Engineer: What surface does this 94-residue minibinder cover? The target is a hydroxyacylglutathione hydrolase C-terminal domain-containing protein from Hyphomicrobiales.

Target: GRLFERPAADMWHSFQKLMALPDDTKVYFGHEYTLANARFALTVDPDNAVLSERAARVEKARQANEFTIPTTIGLEKQTNPYMRVVDAGIRRHLGLETASDADVFAEIRTRKDNF

Starting binder: MDPERHEIARMAARDFLADPGAPIVLILDEDGLELPFALTPATETPDGYDFESEAAGRLRLFRDGDDVVLTIRPAAAPDREIVFRFSVAELRRR

Modelled complex:
């Protein structure tokens, strides 16, 4: 409904702003969800080698009870599907090769909500 | 209060105060909505720093006696206020 559409649009605009920040910008997630986020990302971006390597490092850190933050905007741009909506591999995986960037973002959000 | 969330906010506040010219981003998860807040550029106030953007909302980092307080009012949820409070000693801990 309206609430779902409003948060997705707000989220999309927020990520567009983040992508303009310097690559070395430190990013702090308010929870240690990095492993869950990496696992979700692999469901929409399974052929991303940087993501696979990140997921393995995060899994090891969480098994050792270590924080996985801060990360950087640069690493997020390489691994966060919300910042990779133009990627041909992601688009092909979703069946959205010709969709708008906003529609790809919304589909990723819908899949995350159902994950 | 979620201890991991509190500690993450502490680290972000600590790192910002150590180098206010360096950009950092705090991303909060509110009911499945990830709300990013950039902590730069900042407006210096008499008691701290004030950050505002149309997309993210308002964040304030200010001194309140022997405490440092981080408040966040998301643009997507302007009636909500998220508050973290740290003693100065707690804030300085590695």
């Amino acid at each position: 409904g309206r609430l779902f559409e409003r948060p997705a649009a707000d989220m999309w605009h927020s990520f567009q702003k983040l992508m303009a920040l310097p690559d070395d910008t430190k990013v702090y997630f308010g929870h240690e969800y990095t492993l869950a986020n990496a696992r979700f990302a692999l469901t929409v971006d399974p052929d991303n080698a940087v993501l696979s390597e990140r997921a393995a490092r995060v899994e090891k850190a969480r098994q050792a009870n270590e924080f996985t933050i801060p990360t950087t905007i640069g690493l997020e741009k390489q691994t966060n599907p919300y910042m990779r909506v133009v990627d041909a591999g992601i688009r092909r995986h979703l069946g959205l090769e010709t969709a708008s960037d906003a529609d790809v973002f919304a589909e990723i959000r819908t899949r995350k909500d159902n994950f | 209060m979620d201890p991991e969330r509190h500690e993450i906010a502490r680290m972000a506040a600590r790192d910002f105060l150590a180098d206010p010219g360096a950009p950092i981003v705090l991303i909060l998860d509110e009911d499945g909505l990830e709300l990013p807040f950039a902590l730069t550029p900042a407006t210096e106030t008499p008691d701290g720093y004030d950050f505002e953007s149309e997309a993210a909302g308002r964040l304030r980092l200010f001194r309140d006696g022997d405490d440092v307080v981080l408040t966040i009012r998301p643009a997507a949820a302007p009636d909500r206020e998220i508050v973290f409070r740290f003693s100065v000693a707690e804030l300085r801990r590695r």

Analyst: It covers the target's strand K26 to Y28, the following loop, and nearby F67 and I69. The binder pairs its first strand with that strand and lays its first helix alongside. All structures and binding effects here are computed predictions, not measurements.

Engineer: Call the best design so far the parent. For the first trial, rate binder mutations E7D, I8L, I24E and V25K as positive, negative or null for affinity.

Analyst: Strongly negative, most likely, with no reliable pose. In the parent, I8 packs against target Y28 through H31, F67 and I69, while V25 touches target L18 and V27. Charging that greasy strand contact may hurt, but four mutations share the blame.

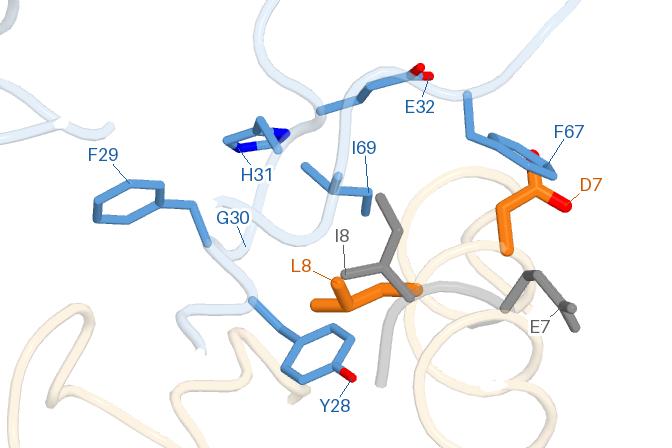
Binder I8L and E7D near target Y28, F67 and I69, with old side chains gray, new ones orange and target residues blue. Here and below, any dashes link polar atoms that lie close in one sampled model; only those that persist from model to model count as bonds in the text.

Engineer: If R5M and E34S were the only differences, would binding stay the same?

Analyst: No, it is predicted to decrease. Helix residue R5 rests on target G30 and H31, whereas methionine finds no lasting contact. On the second strand, E34 only grazes the target, and serine holds nothing. The pose also shifts.

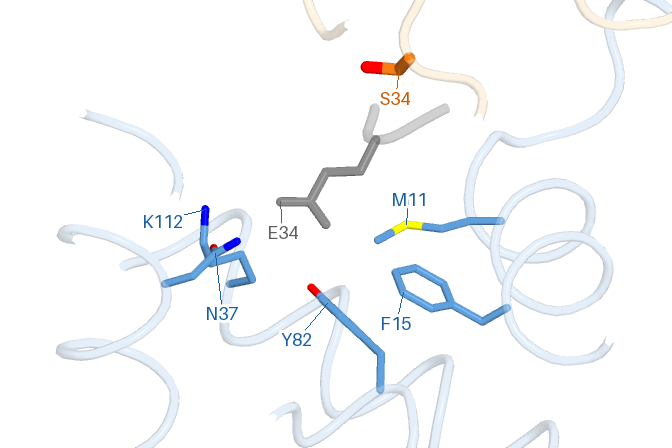
E34S with target M11, F15 and N37.

Engineer: True or false: I8T, M11K and D29R would boost affinity.

Analyst: False; predicted affinity falls sharply, and no dependable pose emerges. Binder I8 and M11 both cover target Y28, F67 and I69, which more polar replacements may suit less well. D29R also reverses a charge beside target H31.

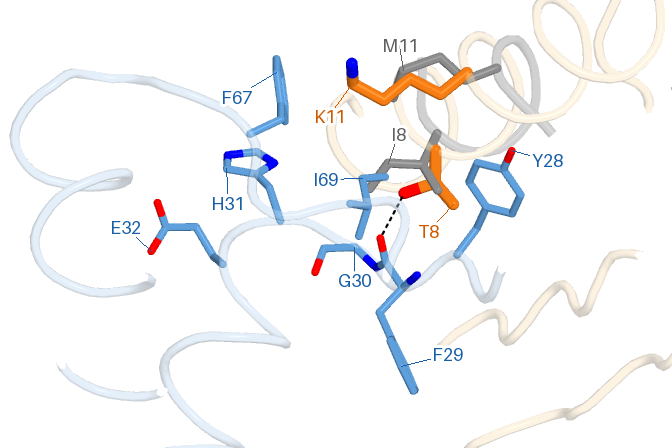
I8T and M11K near target Y28, F67 and I69.

Engineer: What would you expect from A38E?

Analyst: Stronger binding, probably, so it joins the parent. Alanine on the second strand makes no regular contact, and glutamate just brushes target L21. That hardly explains the gain.

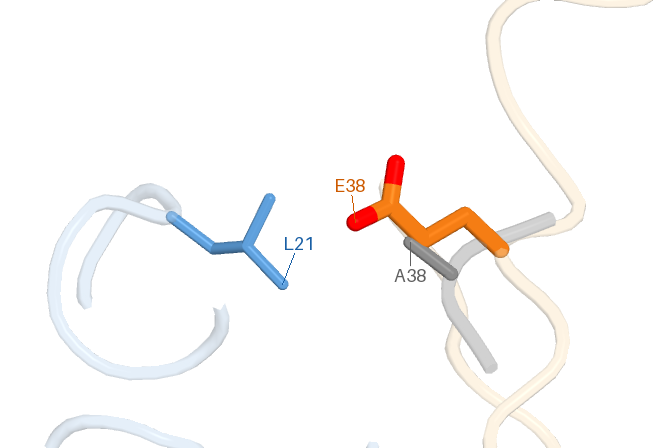
A38E beside target L21.

Engineer: Would you keep or drop D15N with E38K?

Analyst: Drop it; modelled binding suffers badly, and the pose becomes uncertain. Helix residue D15 hydrogen-bonds to target Y28, near K26. Asparagine could be a weaker partner there, but reversing the charge at binder position 38 may matter too.

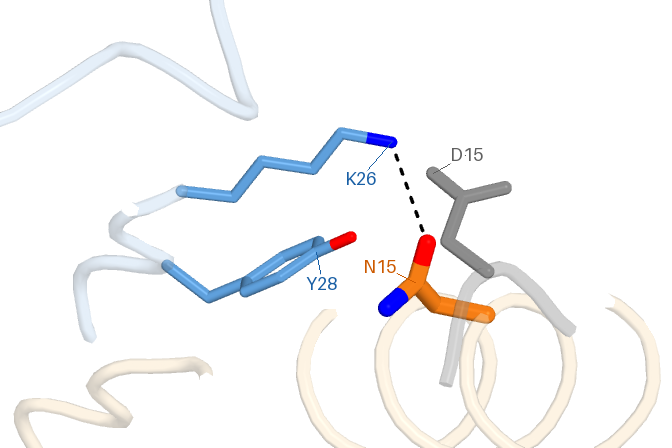
D15N near target K26 and Y28.

Engineer: Tell me whether I8Y, P23I and L26V affect binding.

Analyst: They seem to: predicted binding weakens greatly. Tyrosine at binder position 8 trades target Y28 and F29 for H31 and F67 as the pose moves. The other two mutations change little locally, so leaving Y28 is a plausible cause.

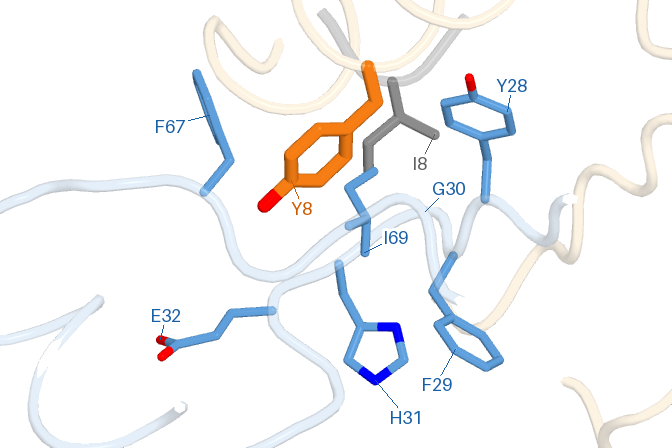
I8Y among target Y28, F29, H31 and F67.

Engineer: How do you rate E4D, D15V and E38L?

Analyst: Strongly negative, most likely. On the helix, the shorter aspartate loses E4's hydrogen bond to the target H31 backbone, and valine cannot make D15's bond to target Y28. L38 only skims target L18 and L21. The lost polar anchors may explain the shifted pose.

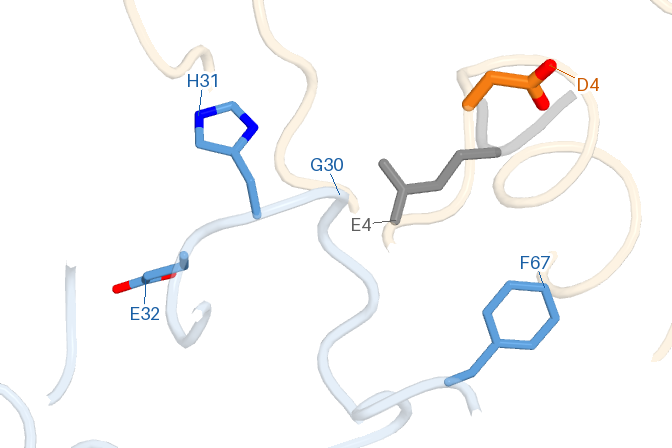
E4D near target G30, H31 and E32.

Engineer: With E34D, A55S and F62Y, would binding stay the same?

Analyst: No, the prediction is a steep decrease. E34 leans on target Y33, while aspartate merely grazes target F4. Binder positions 55 and 62 stay off the interface, but the pose changes and I8 leaves target Y28 and F29.

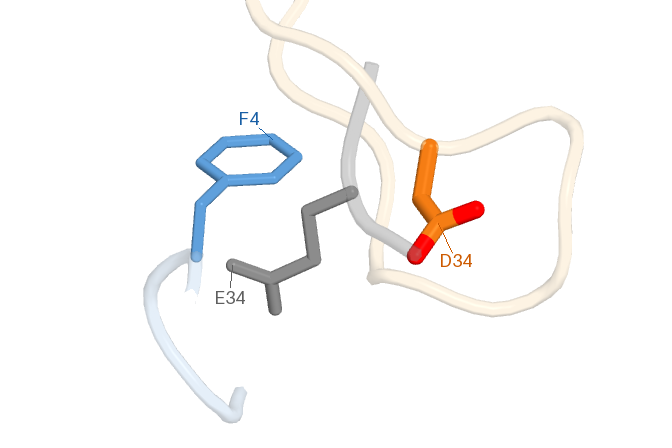
E34D near target F4, with the old binder overlaid on the new pose.

Engineer: True or false: I8V would raise affinity.

Analyst: False; predicted affinity stays about level, and the parent stands. Valine touches the same target residues, Y28, F29, G30 and I69, so isoleucine's extra carbon appears dispensable.

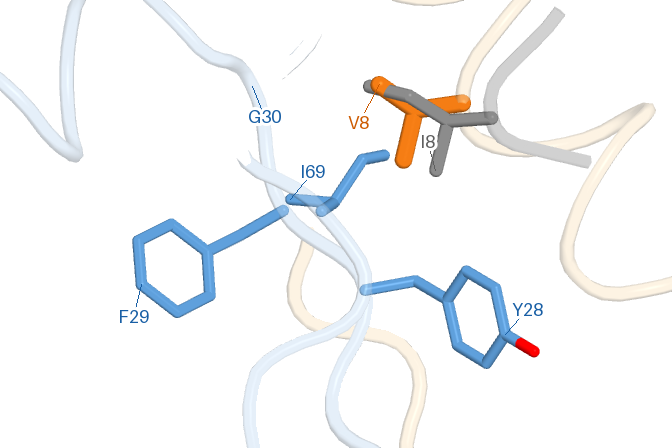
I8V against target Y28, F29, G30 and I69.

Engineer: What would you expect from E34P?

Analyst: Weaker binding, likely. The contact with target Y33 goes, and binder I8 slips off target F29. Proline lacks a backbone NH and may distort the second strand.

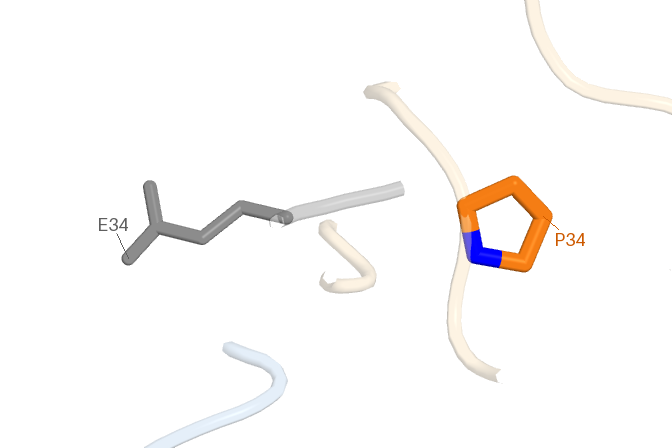
E34P, with the old binder overlaid on the new pose and no target residue close enough to draw.

Engineer: Keep or drop A12D?

Analyst: Drop it; predicted binding suffers severely, with no trustworthy pose. This helix alanine sits against target Y28, where a larger, charged group probably has neither room nor enough water around it.

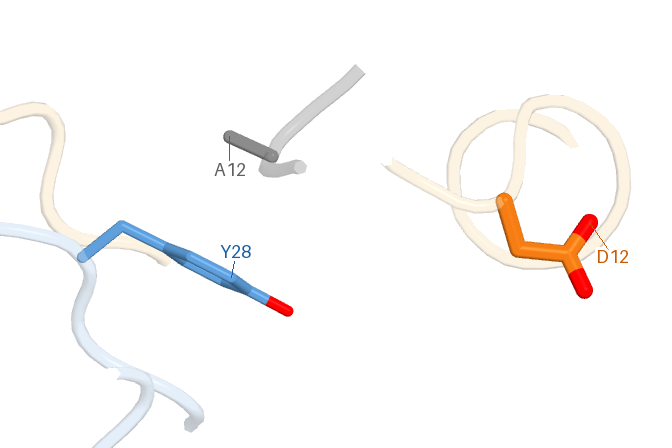
A12D beside target Y28, with the variant overlaid on the earlier pose.

Engineer: Do M11R, I24G and E34W affect binding?

Analyst: They seem to: modelled binding improves, making this the parent. R11 still lies against target Y28 and F67 and adds a hydrogen bond to the I69 backbone. W34 packs against target S14 and F15 and hydrogen-bonds to S14 and R6. G24 gives up isoleucine's contact with target Y28. The new contacts plausibly outweigh that loss, though no mutation is isolated.

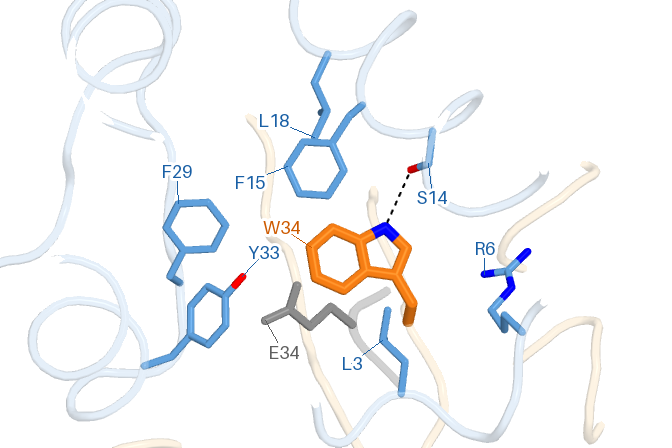
E34W near target R6, S14 and F15.

Engineer: Rate L28I, P36A, E52W and V88L.

Analyst: Positive, most likely, and all four carry forward. Only A36 gains direct contacts, with target L3 and F4. In the shifted pose, binder W34 also reaches target F4 and F29. Removing proline may let the second strand settle against the target, but the other mutations could contribute.

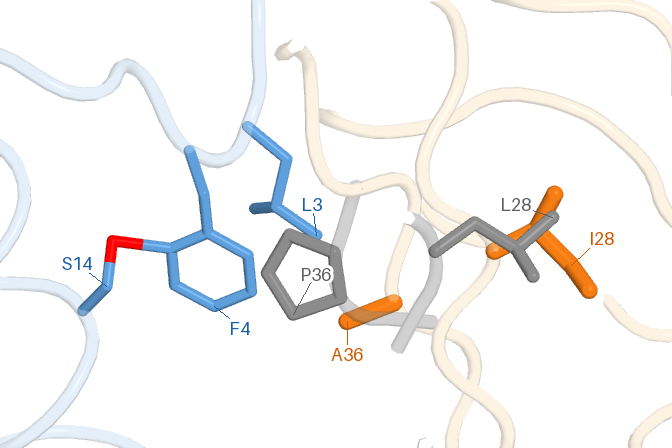
P36A and L28I, with target L3, F4 and S14.

Engineer: Would binding stay the same with E4Y, R11N, P23R and G24Y?

Analyst: Yes, roughly, in the prediction, so the parent stays. Y4 adds hydrogen bonds to the backbone of target F29, H31 and E32, and Y24 lies against target K26 and Y28. R23 keeps its backbone pairing, but N11 loses arginine's bonds to target F67 and I69. Gains and losses may cancel.

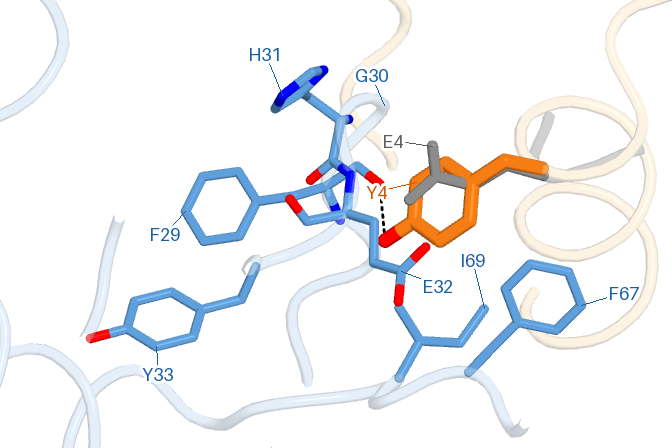
E4Y beside target F29, H31, E32 and F67.

Engineer: True or false: L33Y with P46E would boost affinity.

Analyst: False; computed affinity holds about level, and neither is adopted. On the second strand, L33 contacts target E5, whereas tyrosine only brushes E5 and R6. Binder position 46 sits in a loop off the interface.

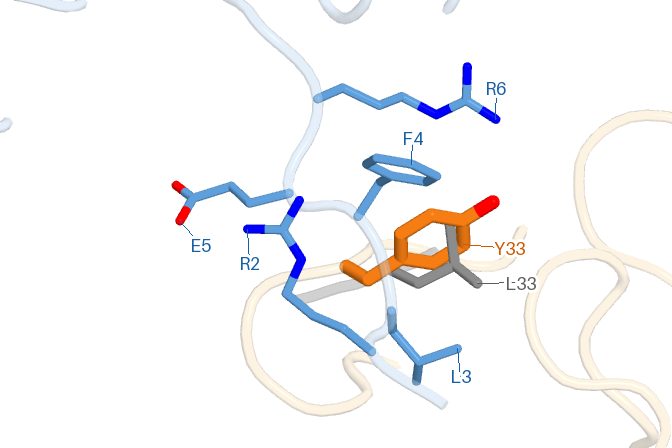
L33Y near target E5 and R6.

Engineer: What would you expect from I8F, L26I and W34Q?

Analyst: Expect roughly unchanged binding, so the parent remains. F8 keeps isoleucine's partners, suggesting a ring can fit there, while I26 loosens from target Y28. Q34 loses target F15 and F29 but hydrogen-bonds to S14 and the R6 backbone, perhaps compensating.

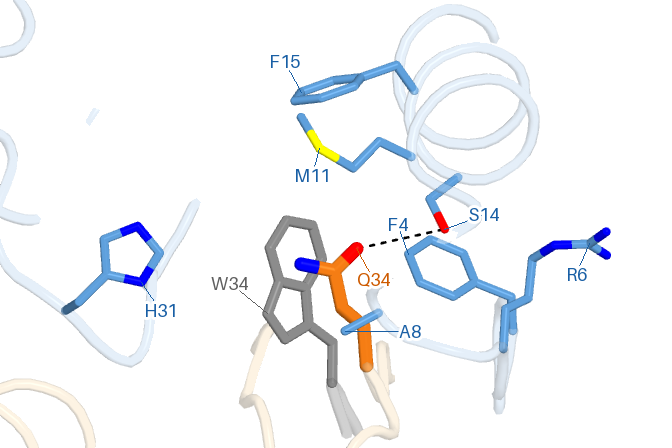
W34Q among target F4, R6, S14 and F15.

Engineer: Keep or drop L33Y alone?

Analyst: Either way; predicted binding hardly shifts, and the parent keeps leucine. Tyrosine simply exchanges a contact with target E5 for one with R6.

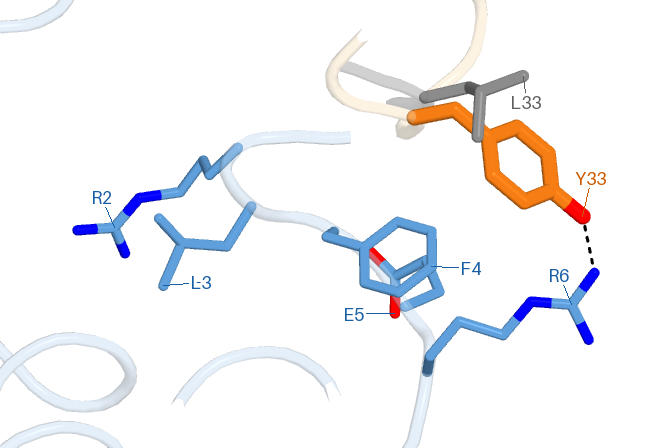
L33Y beside target E5 and R6.

Engineer: Tell me whether L33Y with F51L affects binding.

Analyst: It seems to: predicted binding improves, and both enter the parent. Y33 now spans target E5, R6 and P7. On the third strand, L51 forms a backbone hydrogen bond with target G1, where phenylalanine had no stable contact. Binder A36 and E38 also gain backbone bonds, to target L3 and G1. Since L33Y alone is neutral, F51L appears to make the difference, at least alongside tyrosine, perhaps by letting the strands align.

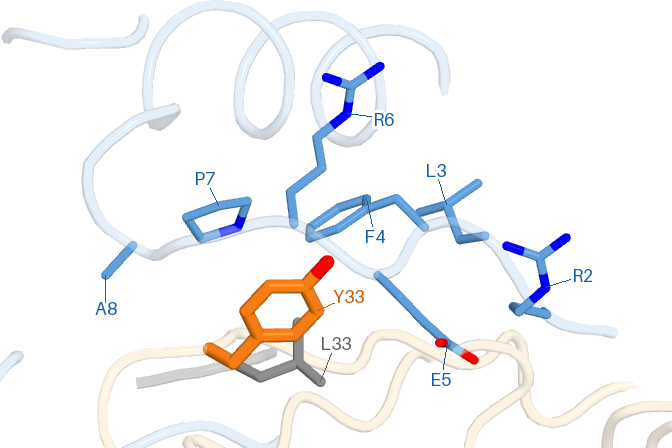
L33Y along target E5, R6 and P7.

Engineer: Which design is best overall?

Analyst: That one, which has a confidently modelled interface and is predicted to bind far better than the start. It carries M11R, I24G, L28I, L33Y, E34W, P36A, A38E, F51L, E52W and V88L.

Final binder: MDPERHEIARRAARDFLADPGAPGVLIIDEDGYWLAFELTPATETPDGYDLWSEAAGRLRLFRDGDDVVLTIRPAAAPDREIVFRFSLAELRRR

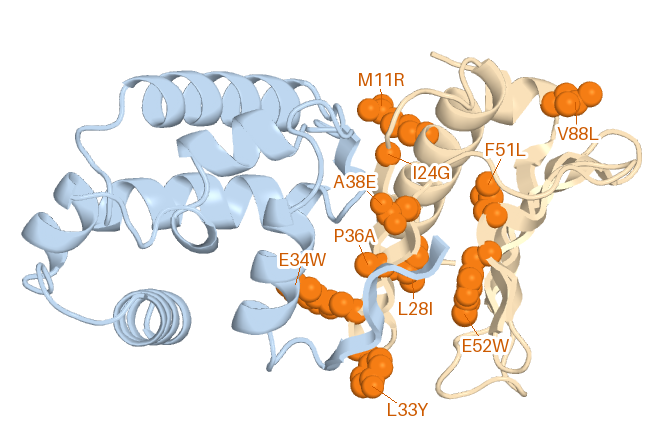
The final complex, with the target pale blue, the binder pale orange and mutated side chains as orange spheres.

Engineer: So what does this target want from a binder?

Analyst: The predictions favor surrounding target Y28 with a hydrophobic side chain at binder position 8, a small alanine at 12 and a hydrogen-bonding aspartate at 15. Binder R11 reaches the backbone of target F67 and I69, and E4 that of H31, although the mutations at those positions come only in groups.

They also favor backbone pairing along two stretches. Binder P23, V25 and I27 pair with target K26 and Y28, with the valine and isoleucine covering target L18. The binder's second strand, helped by L51, pairs with the target's opening residues. Binder position 34 suits tryptophan or glutamine, both able to reach target S14, with alanine at 36 and glutamate at 38.

The clearest things to avoid are aspartate at binder position 12 and proline at 34. Charge at 25, short polar residues at 8 or 34, and replacing D15 or E38 also look risky, though that evidence comes only from combined mutations.